Q: The binder covers a surface of strands and loops on the Importin N-terminal domain-containing protein from Gammaproteobacteria.

The target sequence is: MSTLSTKKLLNSKWTKLNPENKEKHFLVVRIDRDEEEQIVDCVIEAVLSRRQSHIKWRDLADSTQWQSGWSR

The starting minibinder, 81 residues long, is: NSEGSGEELELSEKILNPMLEILSKFINVMDAFEEKIAKLKKSGNEESAQAYYEIYQRVAKLENEHLKLIEKAIMLRRALQ

Folding the sequences together gives this model.
């Protein structure tokens, strides 16, 4: 069972466990879906820098890189 | 012209951006605490490491509260868009 739900992915909070350039806290700011409701794009925003980047949404399920929520 | 666009800009520049600058300082201070505590533990100075850790824990709670307020400010900005 995945702990990551696509229904609540938009606006979800994430902490990168090995941050670069102090970009530790992230927010999912956009999700694009195709006609079959499959996620085809996921945009995250680093809270500190407001830099946006495109990721594969399943990358967030990698617990060696990401933790759900904003934490230390 | 939307009335919200001017309000959104003011929120971003006068409130949210300064809150993010404060977050940057929290991140720096927390990283410095963690580095110092690790050094003290490695050198066997457990009493000093514990003293730093107690302050670190309190600063971490303040950082978490600030992050919660940043989230609220971000959501407010989005509601104005």
């Amino acid at each position: 069972m995945s702990t990551l739900s696509t229904k609540k992915l938009l606006n979800s909070k994430w902490t990168k466990l090995n941050p670069e350039n102090k970009e530790k806290h992230f927010l999912v700011v956009r999700i694009d879906r195709d006609e079959e409701e499959q996620i085809v794009d996921c945009v995250i925003e680093a809270v500190l820098s407001r830099r946006q980047s495109h990721i594969k949404w399943r990358d967030l399920a990698d617990s060696t890189q990401w933790q759900s929520g904003w934490s230390r | 012209n939307s009335e919200g666009s001017g309000e959104e800009l003011e929120l971003s520049e006068k409130i949210l951006n300064p809150m993010l600058e404060i977050l940057s300082k929290f991140i720096n201070v927390m990283d410095a605490f963690e580095e110092k505590i690790a050094k003290l533990k490695k050198s066997g100075n457990e009493e000093s490491a514990q003293a730093y850790y107690e302050i670190y824990q309190r600063v971490a709670k303040l950082e978490n509260e600030h992050l919660k307020l940043i989230e609220k400010a971000i959501m407010l900005r989005r509601a104005l868009q």

What does that surface offer?

A: It combines the hydrophobic target residues L27, V47, L48 and W70 with polar N11 and H25 and positively charged K13, K22, R50 and R72. Two binder helices lie across it. All structures and outcomes here are computed predictions, with no measured affinity behind them.

Q: Each trial alters the incumbent, the best binder so far. What comes of S to A at position 12 in the first helix, where serine grazes target R50?

A: It is predicted to be advantageous and is kept. Alanine has no steady target contact, but binder E13 gains a salt bridge to target R50, and binder I27 settles against target H25. The benefit may be indirect, since alanine favors helices.

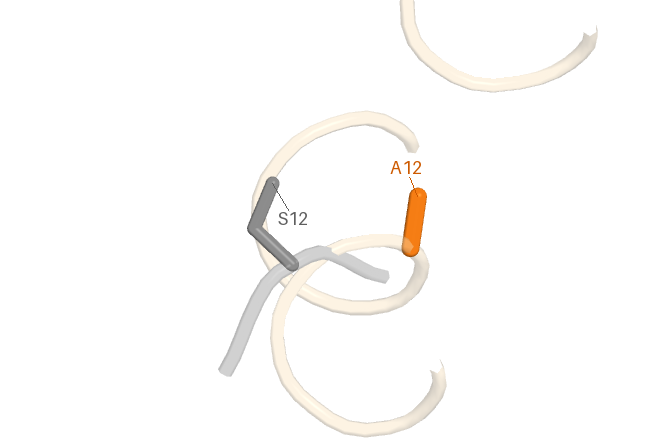
S to A at position 12, with the old binder overlaid on the new pose, the old side chain gray and the new orange; target residues, elsewhere blue, are too distant to draw. The close-ups each come from a single predicted structure, whose polar contacts are dashed; the text counts only contacts that most of the models share.

Q: What about N to K at position 17 with N to D at position 28? These asparagines hydrogen-bond to target R50 and K22, respectively.

A: The pair brings a predicted gain and joins the incumbent. K17 makes no lasting contact, while D28 forms a salt bridge with target K22. Binder S24 also gains hydrogen bonds to that lysine, and binder E63 replaces D31 in pairing with target R72. Better engagement of the lysine plausibly helps, though neither substitution is tested alone.

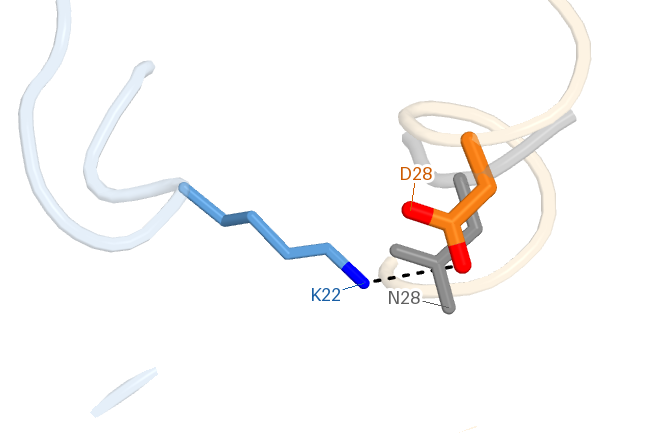
N to D at position 28, beside target K22.

Q: Binder L16 brushes target R50, and I27 rests against target K22 and H25. How do L to R at position 16 and I to S at position 27 fare?

A: They produce a large predicted loss, so the incumbent stays. R16 puts positive charge beside target R50, and S27 scarcely reaches target K22 and R72. Repulsion and lost packing could both contribute.

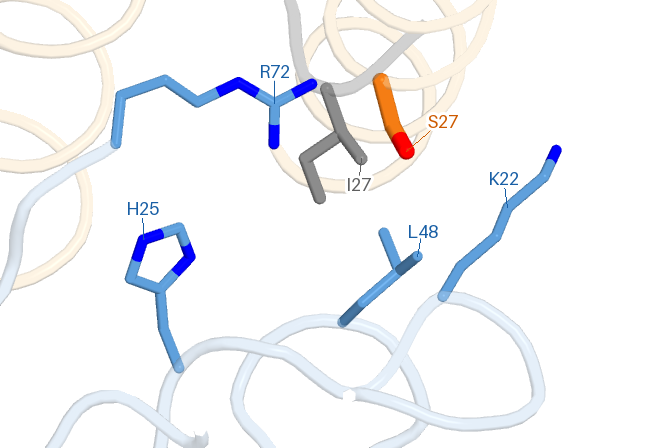
I to S at position 27, among target K22, H25, L48 and R72.

Q: The next trial combines L to I at position 20 with D to W at position 28. The leucine lies on target V47 and R50, and the aspartate pairs with target K22.

A: This is predicted to be damaging and is dropped. I20 contacts target V47 and L48. W28 leans on target K22 without a salt bridge, and binder S24 loses its hydrogen bonds there. New contacts, including binder D31 pairing with that lysine, apparently fail to compensate, but the blame cannot be divided.

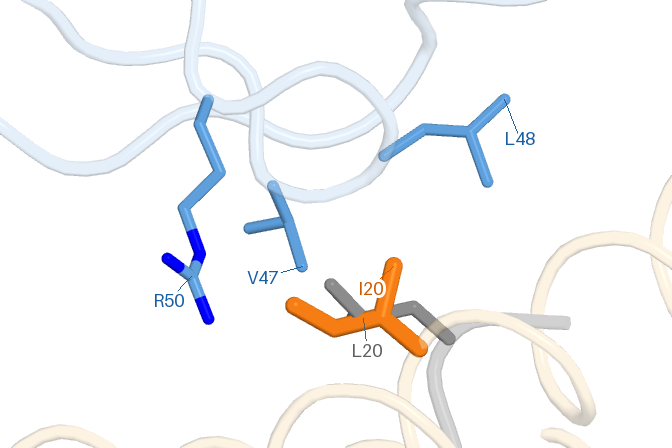
L to I at position 20, with target V47, L48 and R50.

Q: And L to E at position 16 alone, replacing that light touch on target R50?

A: It is predicted to be tolerated, with no clear gain, so leucine stays. Glutamate does form a salt bridge with target R50, but the cost of shedding water from the charges may offset it.

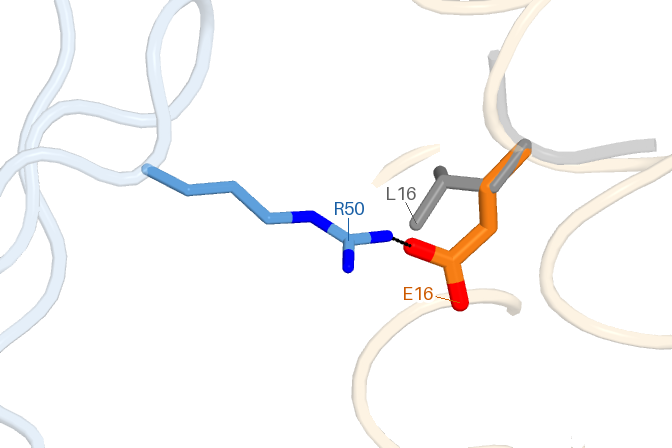
L to E at position 16, next to target R50.

Q: Binder V29 has no steady target contact, and R77 in the second helix sits near the like charge of target R50. What of V to I at position 29 with R to Y at position 77?

A: The prediction is essentially unchanged, as is the incumbent. Neither new residue holds a target contact. The like-charge pairing disappears, but so does the bridge from binder E13 to target R50, so the effects may cancel.

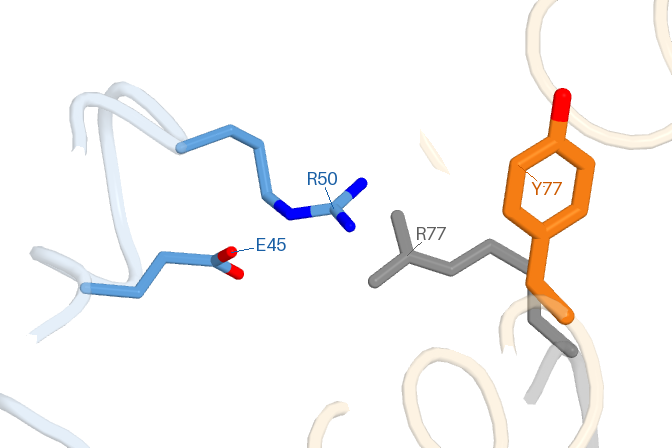
R to Y at position 77, near target E45 and R50.

Q: How about K to T at position 17 with E to L at position 71? The lysine is free of the target, while the glutamate bridges to target K13 and lies against W70.

A: Together they are predicted to be harmless, but are not adopted. T17 stays out of contact, and L71 nestles against target L27 and W70. Hydrophobic packing seems to stand in for the salt bridge.

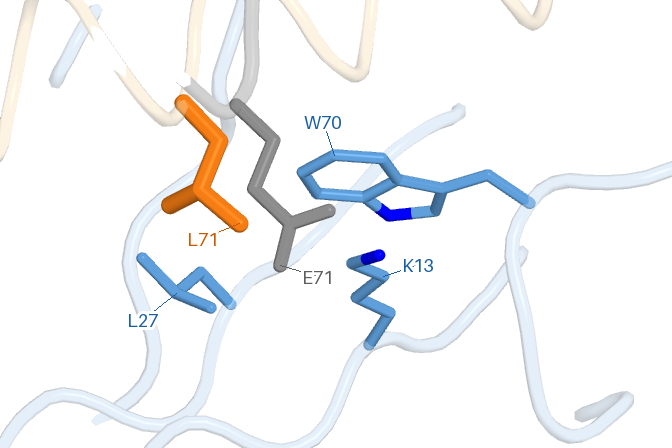
E to L at position 71, with target K13, L27 and W70.

Q: What does R to Y at position 77 do alone, removing the arginine near target R50?

A: It comes out neutral in the prediction, and arginine remains. Tyrosine again finds no steady partner. Binder R78 trades its hydrogen bond to target N11 for a salt bridge to target E45 and nears target R50, which loses binder E13. The repulsion may simply be relocated.

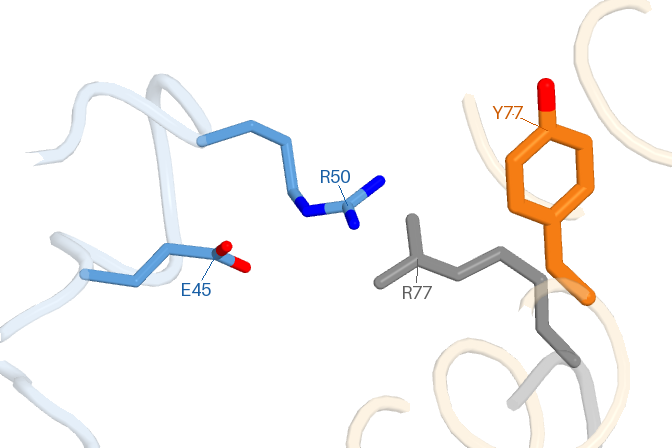
R to Y at position 77 as a single substitution, with target E45 and R50.

Q: Next come L to K at position 11 and E to D at position 13. Binder L11 has no regular contact, and E13 pairs with target R50.

A: These are predicted to be helpful, and both are carried forward. K11 remains off the target, and the shorter D13 keeps the same salt bridge. The contacts do not explain the gain or show which substitution supplies it.

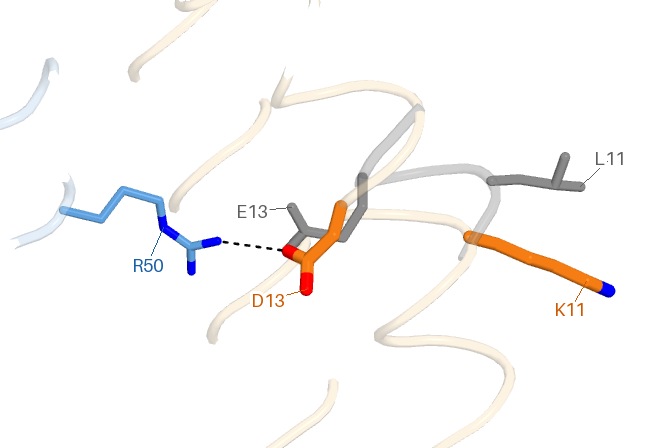
E to D at position 13 and L to K at position 11, with target R50.

Q: On this incumbent, what follows from E to L at position 71 alone, where glutamate contacts target K13 and W70?

A: Neither gain nor loss is predicted, so glutamate stays. Leucine again meets target L27 and W70, suggesting that this position can do without its salt bridge.

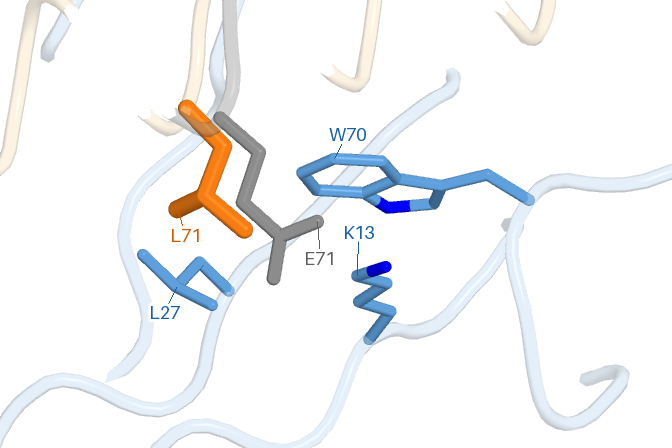
E to L at position 71 as a single substitution, beside target K13, L27 and W70.

Q: Binder Y56, in the second helix, only skims target R72. What happens with Y to N at position 56?

A: A predicted loss follows, and tyrosine is retained. Asparagine has no stable contact, target R72 swaps binder E63 for D31, and binder I27 leaves target H25. The large ring may support nearby contacts, or asparagine may suit the helix poorly.

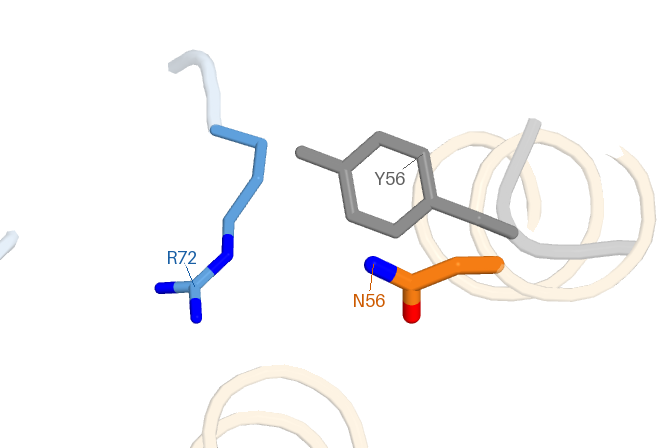
Y to N at position 56, near target R72.

Q: And I to A at position 27, trimming the side chain that lies on target K22 and H25?

A: That is predicted to be harmful and is set aside. Alanine still touches target K22 but misses H25, and binder S24 comes off target L48. This lone substitution suggests that the bulk of isoleucine matters.

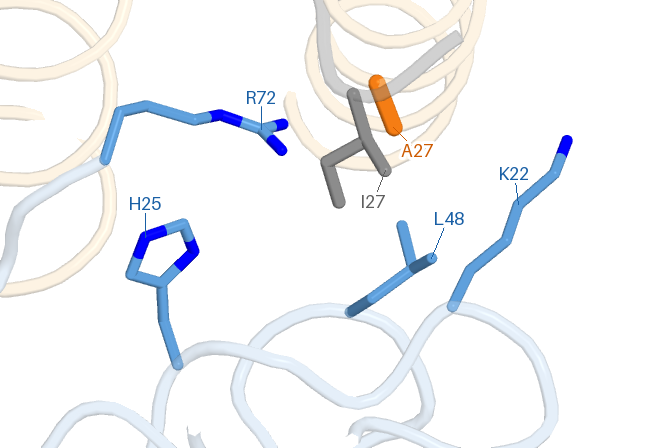
I to A at position 27, facing target K22, H25, L48 and R72.

Q: Binder D13 bridges to target R50, and M30 rests on target R72. What about D to W at position 13 with M to D at position 30?

A: The predicted loss is large, and neither is kept. The binder adopts a different pose, with W13 out of contact and D30 paired with target K13. Removing two anchors may undo the original fit, though their separate effects are unknown.

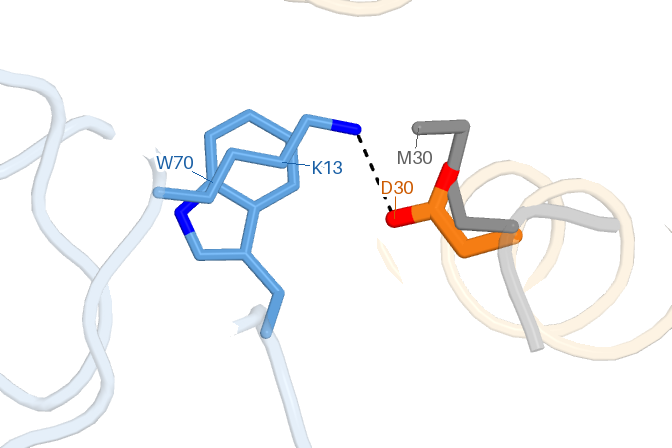
M to D at position 30, with target K13 and W70 and the old binder overlaid on the new pose.

Q: What of E to G at position 3, in a loop, with V to T at position 59, in the second helix? Neither original residue steadily touches the target.

A: The pair is predicted to be tolerated, leaving the incumbent in place. The replacements also stay clear of the target, which probably explains why little changes.

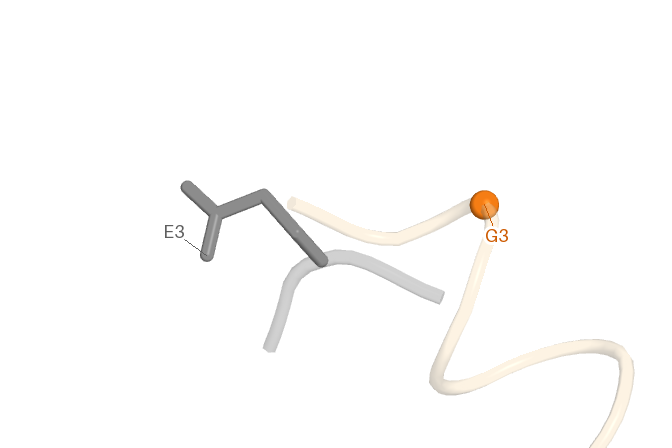
E to G at position 3, with the old binder overlaid on the new pose and no target residue near enough to draw.

Q: Another trial makes I to E at position 27 and R to H at position 78. The isoleucine contacts target K22 and H25, and the arginine hydrogen-bonds to target N11.

A: This is predicted to be severely damaging and is discarded. E27 pairs with target R72 in place of the old packing, while H78 has no steady partner. A salt bridge seems a poor replacement for hydrophobic bulk here, although the lost arginine may share the blame.

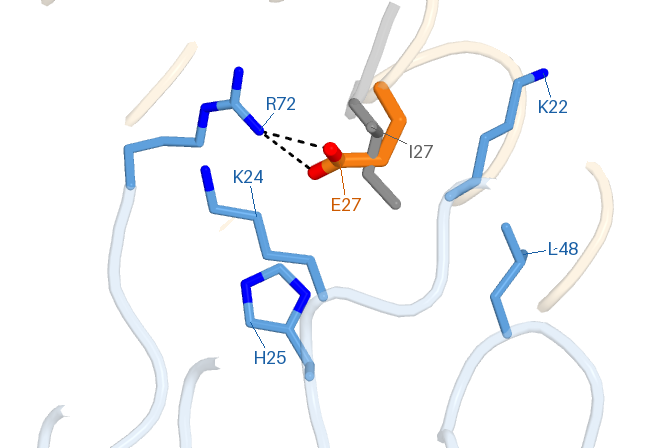
I to E at position 27, among target K22, K24, H25, L48 and R72.

Q: How do M to Q at position 30 and I to M at position 74 fare? Binder M30 lies along target R72, and I74 just reaches target L27 and V47.

A: They are predicted to be harmful, so the incumbent holds. Q30 still meets target R72 and M74 presses on target V47, but binder I27 loses target H25 and binder N64 loses its hydrogen bond to target S71. Either substitution might disturb the wider fit.

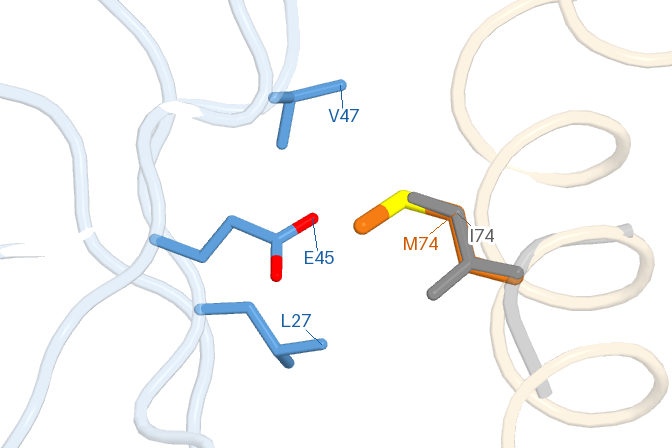
I to M at position 74, with target L27, E45 and V47.

Q: Binder L16 now rests on target R50, and E71 still bridges to target K13 beside W70. What about L to G at position 16 with E to H at position 71?

A: The result is a predicted tie, and neither is adopted. Glycine gives up the contact, while histidine stays against target K13 and W70 without the bridge. Both lost interactions appear dispensable.

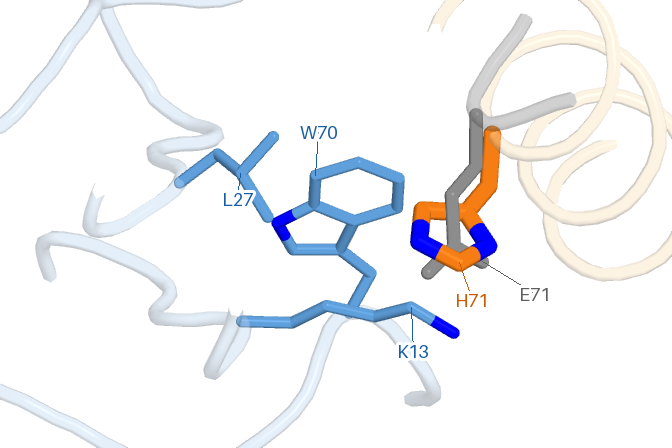
E to H at position 71, with target K13, L27 and W70.

Q: And N to K at position 45, a loop residue with no steady target contact?

A: It is predicted to be harmless but no improvement, so asparagine stays. Lysine finds no partner either, presumably being too far from the interface.

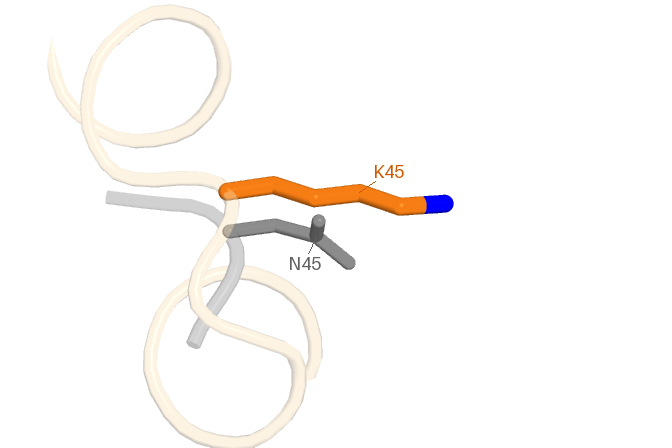
N to K at position 45, with no target residue close enough to draw.

Q: Binder M75, in the second helix, sits against target N11. What does M to E at position 75 do?

A: It brings a predicted loss, and methionine is kept. Glutamate holds no contact, and the hydrogen bonds from binder R78 to target N11 and binder N64 to target S71 vanish. Methionine's packing may help seat this helix.

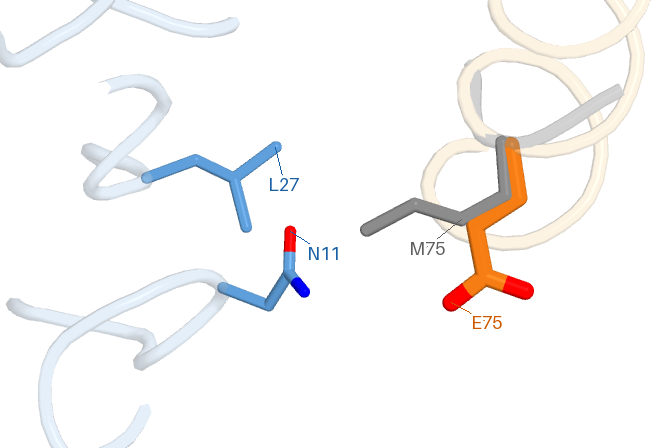
M to E at position 75, near target N11 and L27.

Q: Which design is best overall?

A: The one carrying K11, A12, D13, K17 and D28. It shows a large predicted gain over the start, and its interface is modelled with confidence.

Its sequence is: NSEGSGEELEKADKILKPMLEILSKFIDVMDAFEEKIAKLKKSGNEESAQAYYEIYQRVAKLENEHLKLIEKAIMLRRALQ

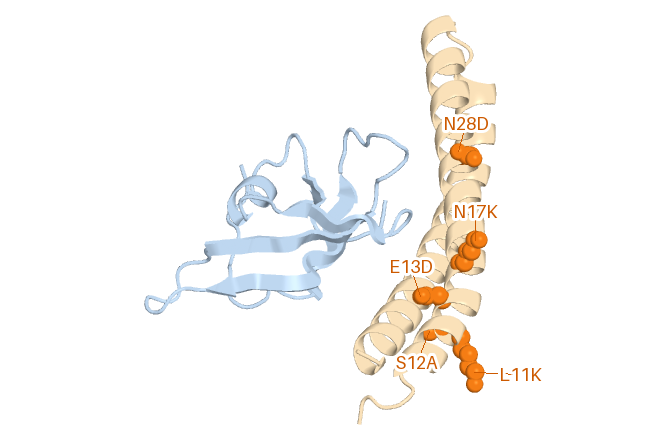
The whole final complex, with the target pale blue, the binder pale orange and side chains that differ from the start as orange spheres.

Q: What does this target want from a binder?

A: The predictions favor a hydrophobic center, with binder L20 and L23 on the patch formed by target V47 and L48, binder I27 on target K22 and H25, and binder L67 on target H25 and W70. The case for bulk is clearest at position 27. They also favor keeping binder M75 and Y56 and, less certainly, M30.

Around that center, the preferred design meets positive charges with acidic side chains: binder D13 for target R50, D28 for target K22, and E34 and E63 for target R72. Binder S24, N64 and R78 add hydrogen bonds. Position 71 is permissive, accepting glutamate, leucine or histidine against target W70.

The predictions disfavor shrinking binder I27 or exchanging the packing residues at positions 27, 30 and 75 for acids, though only at 75 is such an exchange tested alone. Even on this positively charged surface, an extra salt bridge does not guarantee a predicted gain.